The target is the gliding motility lipoprotein GldH from Flavobacterium.

Target sequence: MNIKFLPFVLLALLLQACQNETVIRESYDFPENHQWLKSDKKTFSLTVKEAGNYNGFLNGSFVYGSQFPKLPLHFSIAKNEVLENQSVDFNIKNDKGEEVGDCTGDVCDVKQSLFTQKHFEPGTYTFTFENTFEFPYFPNIIALGVSLEKEK

Starting minibinder sequence: MYSREWYRRMRRLRLGMEMLSEAGPKNPADIMMLYDEFYGILDLPEEEFRRRMRELEDEAARLAQ

Co-folded model of the target and the binder:
Amino acid sequence: MNIKFLPFVLLALLLQACQNETVIRESYDFPENHQWLKSDKKTFSLTVKEAGNYNGFLNGSFVYGSQFPKLPLHFSIAKNEVLENQSVDFNIKNDKGEEVGDCTGDVCDVKQSLFTQKHFEPGTYTFTFENTFEFPYFPNIIALGVSLEKEK
Amino acid sequence: MYSREWYRRMRRLRLGMEMLSEAGPKNPADIMMLYDEFYGILDLPEEEFRRRMRELEDEAARLAQ
Repeated sequence: MNIKFLPFVLLALLLQACQNETVIRESYDFPENHQWLKSDKKTFSLTVKEAGNYNGFLNGSFVYGSQFPKLPLHFSIAKNEVLENQSVDFNIKNDKGEEVGDCTGDVCDVKQSLFTQKHFEPGTYTFTFENTFEFPYFPNIIALGVSLEKEK
Repeated sequence: MYSREWYRRMRRLRLGMEMLSEAGPKNPADIMMLYDEFYGILDLPEEEFRRRMRELEDEAARLAQ
């Protein structure tokens, strides 16, 4: 094998590995006024092609400087019937009042673990998120999403 | 889609909320009442928006002293 081609082959393998990531994600943007109404349940359809253990994540984008350090949620997972049902807090700031996300300008992006090593069979799953904040809407939310990442 | 003017208004509003958060009410209900008022002014005619925004900024400054 000609040694001059080795760096090119290595680069191609790296690109192929990135393209073969087992990441399933869906998201919704709040384009009107950055408000999530309590009456507005967010439903995502995620299709699992390979059986295995997955780590699940909440993804969100928030306006920097939220007066509320967390967004209380209720989430469920269904396939024909409800498989998972629990409450979770989506953390925006820590106990010291610092942003927990990755902030660029006025936007903070947060990725928070939702579950680890949960087994999924192939199929399409419905993830439903309810805003359980005690007021009619949560302010300053730009985007909400969910992702699954397959473990090796 | 939002206009350049809408984004300019939103930026001014966000800065006003930062001032109020530092000096003003801390309980969730009062904070949400301020958000209701703030979101209520974003689509007003420019002259009305400026008047309402100035009133809110003056209140924030008063609370900060």

All structures and binding effects described here are computed, not measured.

## Trial 1: S21Q

What happens when S21Q lengthens a polar side chain in the binder's first helix?

Predicted affinity holds about level, so the starting design remains the parent sequence, the best so far. Binder Ser21 hydrogen-bonds to target Gln67, whereas glutamine rests against it, apparently an even trade.

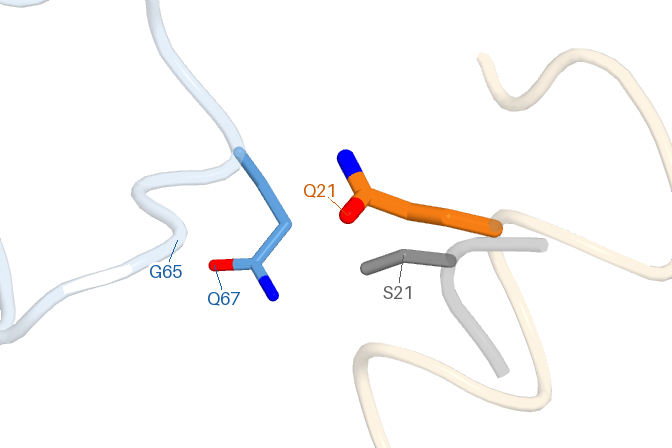
S21Q near target Gly65 and Gln67, with the old side chain gray, the new one orange and target residues blue. The close-ups each come from a single predicted structure, whose polar contacts are dashed; the discussion ignores those that don't recur across predictions.

## Trial 2: M32G

How does the binder fare with M32G in its second helix?

Predicted affinity falls sharply. Binder Met32 nestles among target Phe68, Phe133, Phe135, Tyr137 and Pro139. Glycine probably leaves this hydrophobic patch uncovered and may loosen the helix; no reliable complex emerges.

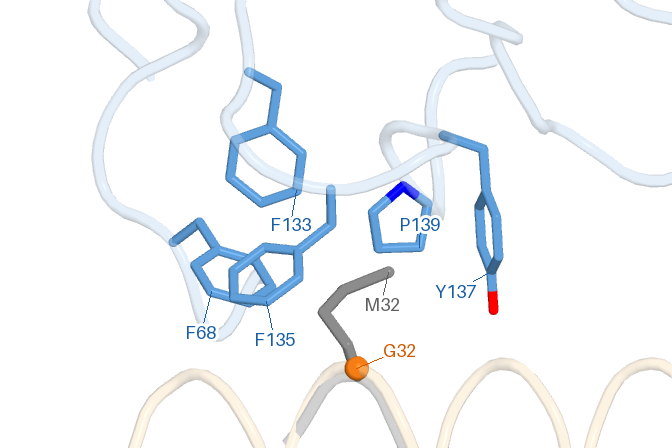
M32G laid onto the parent's pose, with target Phe68, Phe133, Phe135, Tyr137 and Pro139.

## Trial 3: Y35R and D36L

What follows from pairing Y35R with D36L in the second helix?

The pair is predicted to be severely damaging. Binder Tyr35 hydrogen-bonds to target Gln67 and Asn140 and touches Pro139, while binder Asp36 hydrogen-bonds to target Tyr137. This network is probably disrupted, but the variant's placement is uncertain and neither mutation can be blamed alone.

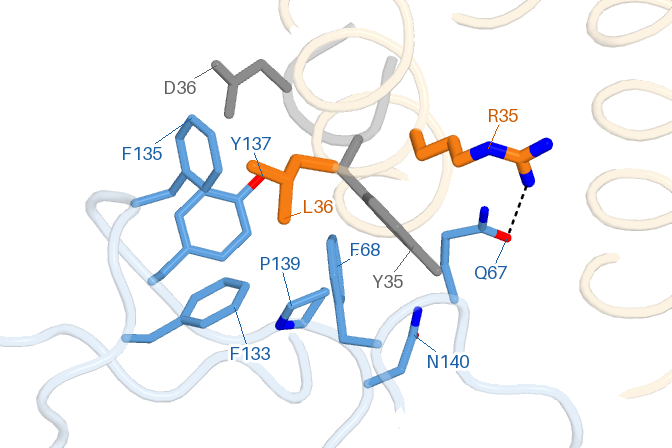
Y35R and D36L with target Gln67, Phe68, Phe133, Phe135, Tyr137, Pro139 and Asn140.

## Trial 4: P28A and Y39T

How do P28A and Y39T, in the same helix, compare with the parent sequence?

Predicted affinity falls steeply, and the binder cannot be placed reliably. Its Pro28 normally meets target Phe135, while its Tyr39 lies against target Asn33, Gln35, Tyr137 and Pro139 and hydrogen-bonds to Asn33 and Asn140. Threonine probably lacks that reach, though either mutation could be responsible.

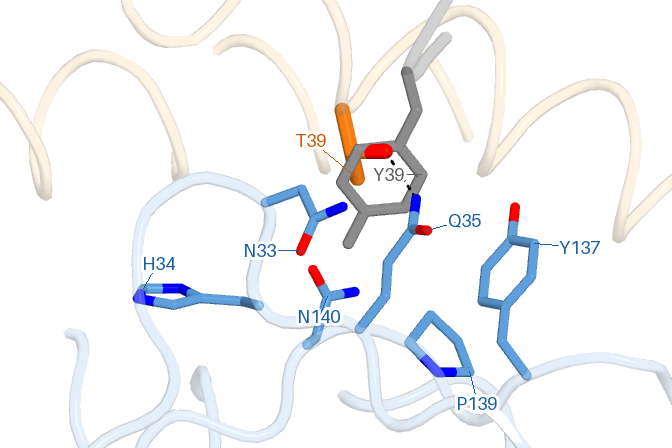
Y39T with target Asn33, His34, Gln35, Tyr137, Pro139 and Asn140.

## Trial 5: D36W

What does D36W do by swapping a small acid for a large aromatic?

It is predicted to be highly damaging, leaving no dependable binding mode. Tryptophan probably cannot reproduce the aspartate's side-chain hydrogen bond to target Tyr137, and may crowd that residue.

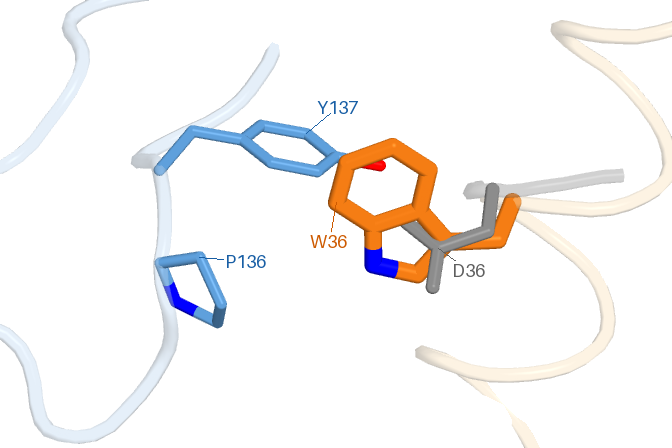
D36W laid onto the parent's pose, beside target Pro136 and Tyr137.

## Trial 6: S21V and Y39L

What comes of replacing two hydroxyl-bearing side chains through S21V and Y39L?

A large fall in predicted affinity follows, with the complex left uncertain. Neither new side chain can hydrogen-bond. Since binder position 21 has already accepted glutamine, losing the ring and hydroxyl of Tyr39 is the likelier cause, though it is not isolated.

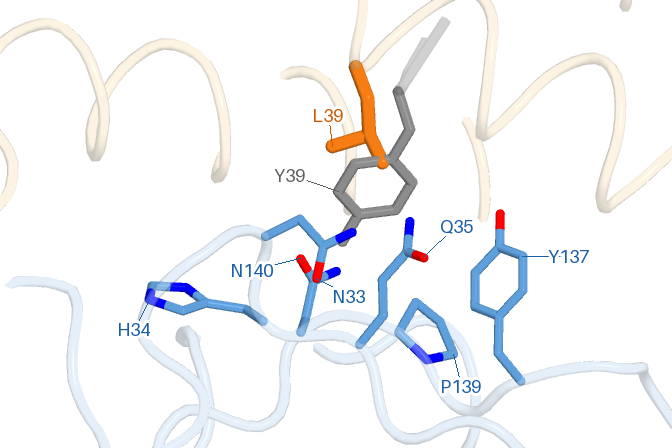
Y39L with target Asn33, His34, Gln35, Tyr137, Pro139 and Asn140.

## Trial 7: S21L

How does the hydrophobic mutation S21L fare alone?

It is predicted to be tolerated, but is not kept. Leucine leans against target Gln67 in place of serine's hydrogen bond, again suggesting that this bond is dispensable.

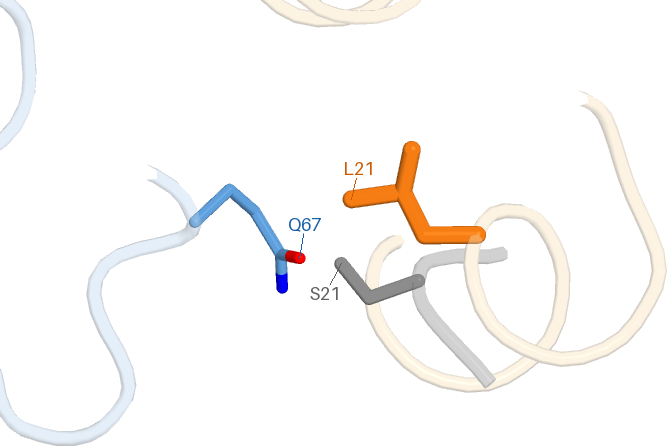
S21L beside target Gln67.

## Trial 8: M32F and D36A

Where does combining M32F with D36A leave the binder?

Its predicted affinity falls, and its position becomes uncertain. Phenylalanine may fit the target's aromatic patch less readily than flexible methionine, and alanine has no side-chain hydrogen bond to offer target Tyr137. The two effects cannot be separated.

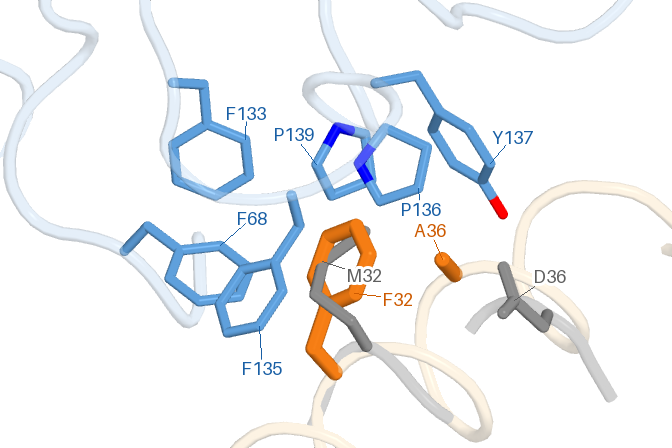
M32F and D36A with target Phe68, Phe133, Phe135, Pro136, Tyr137 and Pro139.

## Trial 9: P28K

What is the effect of P28K, near the start of the second helix?

Lysine here is predicted to be very damaging, and no trustworthy complex results. Proline suits a helix's first turn and offers target Phe135 a compact nonpolar surface. A long, charged side chain probably serves neither role well.

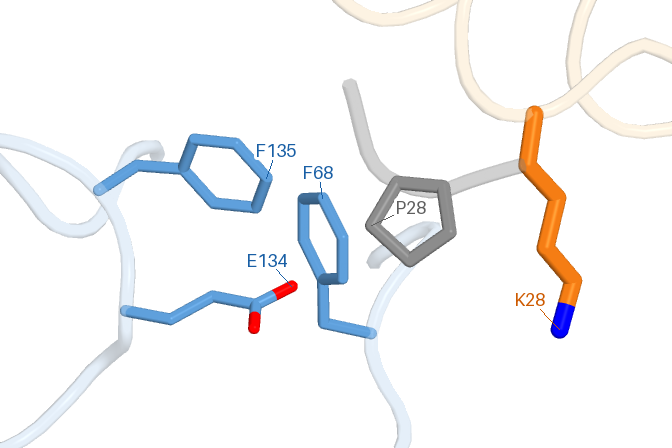
P28K laid onto the parent's pose, with target Phe68, Glu134 and Phe135.

## Trial 10: M10V

What happens when M10V puts a short, branched side chain in the first helix?

Predicted affinity rises greatly, and this variant becomes the parent sequence. Binder Met10 only grazes target His34; valine lightly brushes His34, Val63, Asp106, Val107 and Ile142.

The binder also shifts. Its Trp6 reaches target Ile142, and its Arg9 meets target His34 and hydrogen-bonds to the Glu32 backbone, while its Tyr39 stops resting against target Asn33. The smaller residue may help chiefly by letting its neighbours settle against the target.

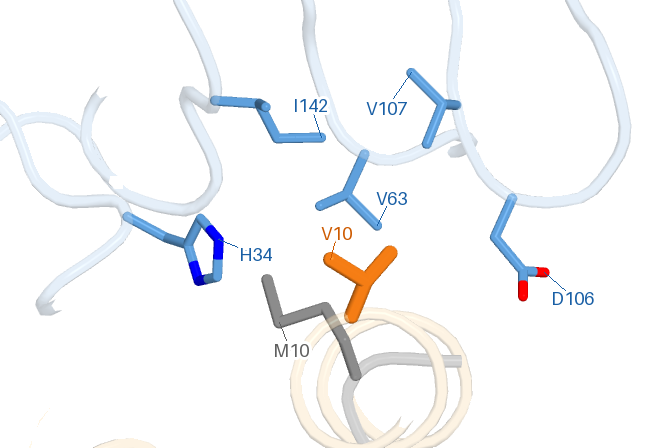
M10V, with the old binder laid onto the new pose, near target His34, Val63, Asp106, Val107 and Ile142.

## Trial 11: E5R

How does the parent sequence respond to E5R, a charge reversal in the first helix?

Predicted affinity falls a long way. Neither side chain steadily touches the target, so direct contacts do not explain it. The binder moves, however, losing the new Trp6 and Arg9 interactions. Contacts gained by its Val10 with target Val63 and its Tyr39 with target Asn33 apparently do not compensate.

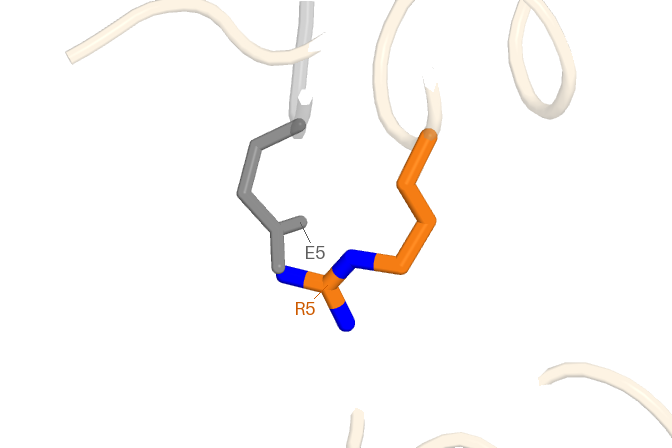
E5R, with the old binder laid onto the new pose and no target residue close enough to draw.

## Trial 12: Y2R

What does Y2R do in the binder's opening loop?

The mutation is predicted to be strongly damaging. In the parent sequence, Tyr2 hydrogen-bonds to target Asp29; arginine instead bonds to the Glu32 backbone and touches His34. The binder shifts, bringing its Tyr7 against target His34 and Val63 but again sacrificing the Trp6 and Arg9 interactions, which suggests that these matter.

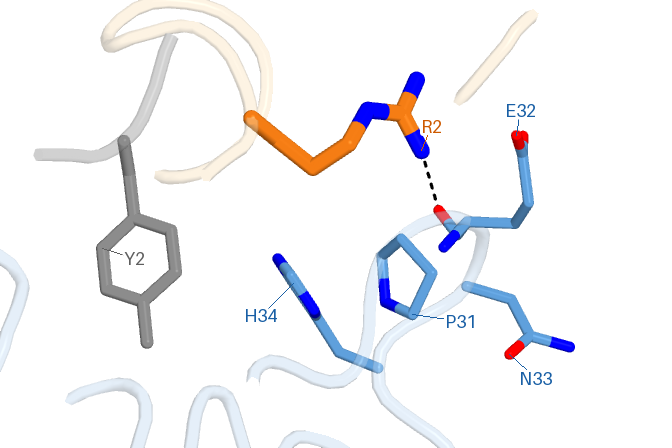
Y2R, with the old binder laid onto the new pose, near target Pro31, Glu32, Asn33 and His34.

## Trial 13: M32W

How does M32W suit the target's aromatic patch?

Predicted affinity falls heavily, with no reliable bound arrangement. Tryptophan is probably too bulky for the space methionine fills. Together with the glycine result, this suggests that fit matters as well as hydrophobicity.

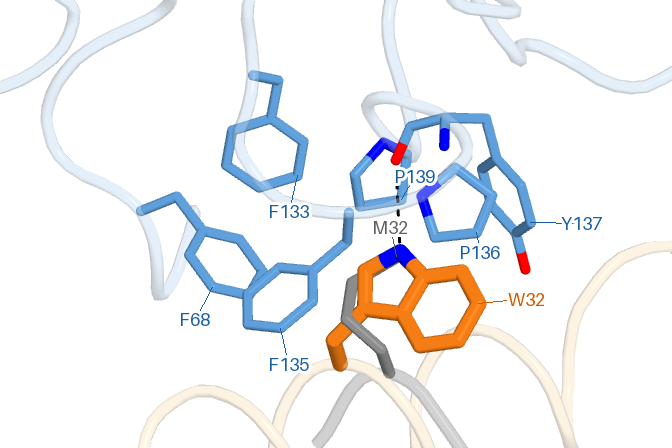
M32W with target Phe68, Phe133, Phe135, Pro136, Tyr137 and Pro139.

## Trial 14: M17N

What results when M17N makes a first-helix contact polar?

The change is predicted to be advantageous and joins the parent sequence. Binder Met17 lies against target Val63, Gly65, Ser66 and Asn140. Asparagine keeps the Gly65 contact and a backbone hydrogen bond to target Gln67, adding bonds to Asn140 and the backbones of Tyr64 and Gly65. Its amide seems well matched to this loop's polar groups.

Elsewhere, binder Arg11 meets target Asp106, binder Arg9 leaves target His34, and binder Tyr35 loses its hydrogen bond to target Gln67.

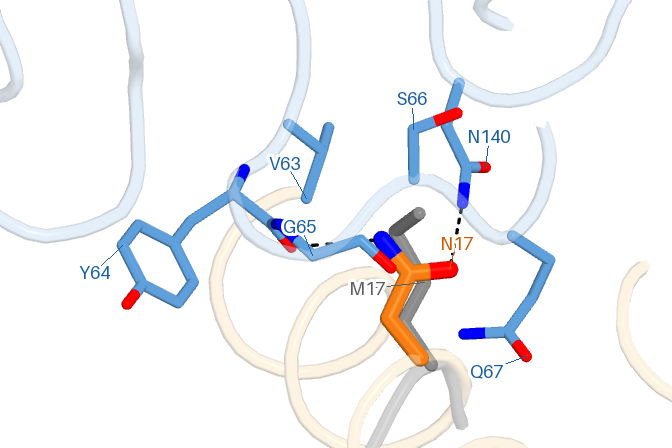
M17N with target Val63, Tyr64, Gly65, Ser66, Gln67 and Asn140.

## Trial 15: E5R and F38I

What happens when E5R is paired with F38I in the second helix?

Predicted affinity rises, and both mutations are carried forward. Binder Arg5 only skims target Glu32, and neither residue at position 38 makes steady contact. Binder Trp6 and Val10 gain contacts with target Pro31 and His34 respectively. Binder Tyr35 gains a hydrogen bond to the target's Gln67 backbone, while binder Asn17 loses its bond to Gly65.

The benefit looks indirect. E5R alone was predicted to be strongly damaging, but in a different parent sequence, so F38I cannot take sole credit.

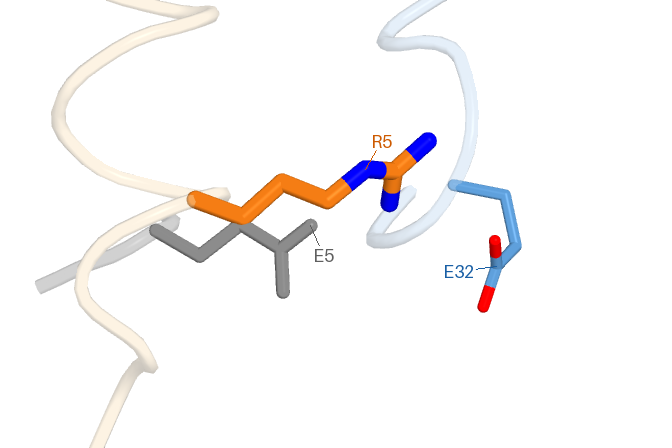
E5R beside target Glu32.

## Trial 16: R4A and E37K

Do R4A and E37K, which alter a charge on each helix, make a difference?

Predicted affinity is essentially unchanged, and the parent sequence stays. Neither position steadily touches the target before or after, which probably explains the indifference.

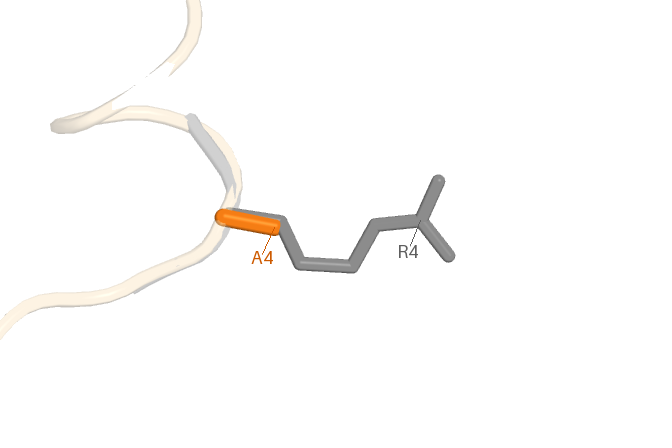
R4A, with no target residue close enough to draw.

## Trial 17: L13M and M32I

How do the hydrophobic exchanges L13M and M32I fare?

Together they are predicted to be tolerated, but are not adopted. In the first helix, binder position 13 keeps target Val63 and loses His34. Binder Ile32 retains the aromatic patch apart from target Phe133, suggesting that another medium-sized aliphatic residue fits. Binder Trp6 gains a hydrogen bond to target His34, while binder Ser21 loses its bond to target Gln67.

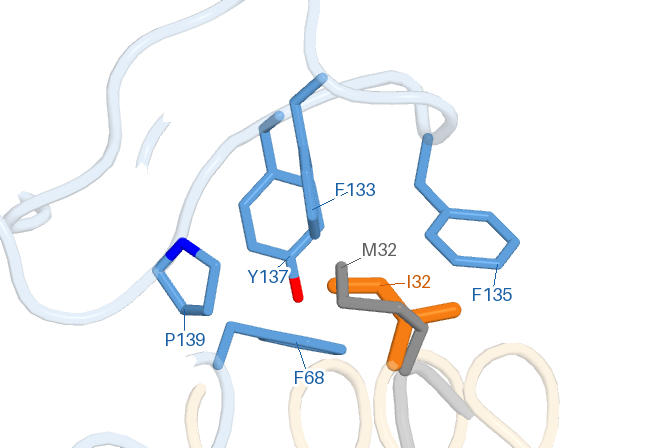
M32I with target Phe68, Phe133, Phe135, Tyr137 and Pro139.

## Trial 18: E37K

What does E37K do by itself?

Predicted affinity stays about the same, so the parent sequence stands. Neither glutamate nor lysine has a lasting target contact, suggesting that charge matters little here.

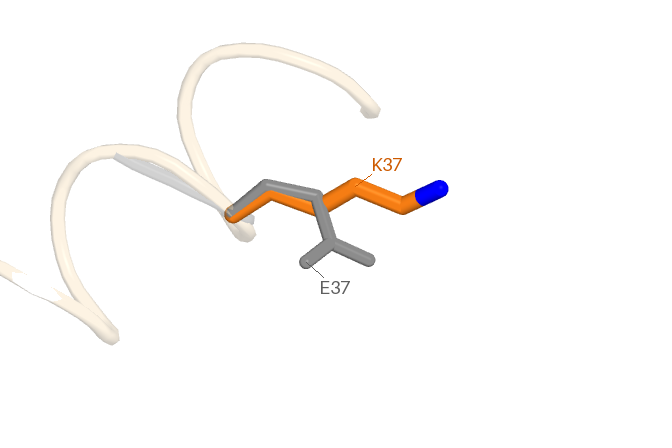
E37K, with no target residue near enough to show.

## What the target asks of a binder

The best design overall carries E5R, M10V, M17N and F38I. Its predicted affinity is far above that of the start, and its interface is modelled with confidence.

Final sequence: MYSRRWYRRVRRLRLGNEMLSEAGPKNPADIMMLYDEIYGILDLPEEEFRRRMRELEDEAARLAQ

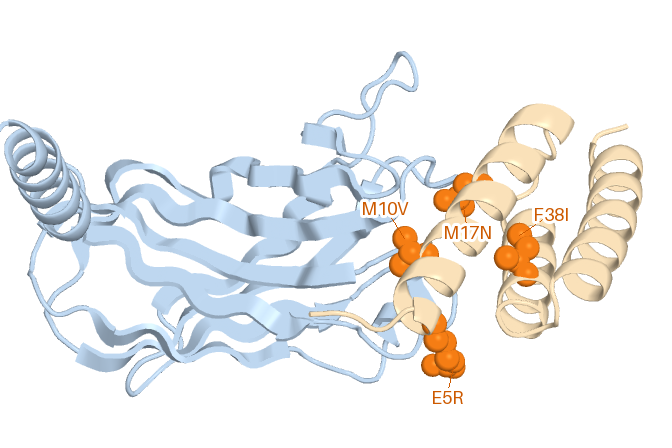
The final complex, with the target pale blue, the binder pale orange and side chains that differ from the start as orange spheres.

On the binder's first helix, the predictions favor compact Val10 and polar Asn17, which hydrogen-bonds to target Tyr64, Gln67 and Asn140. Around them, binder Trp6 and Leu13 provide nonpolar contact, binder Arg9 bonds to target Glu32 and Asn33, and binder Arg11 and Arg14 form salt bridges with target Asp106.

On the second helix, they favor Pro28 against target Phe135 and a medium-sized hydrophobic residue, methionine or possibly isoleucine, at position 32. They also favor keeping binder Tyr35, Asp36 and Tyr39 for hydrogen bonding around target Tyr137 and Asn140, although the tyrosines are changed only alongside other mutations.

Binder positions 4, 21 and 37 appear permissive. The predictions argue against glycine or bulky aromatics at 32, lysine at 28, tryptophan at 36, arginine at 2, and changes that pull binder Trp6 and Arg9 away from the target.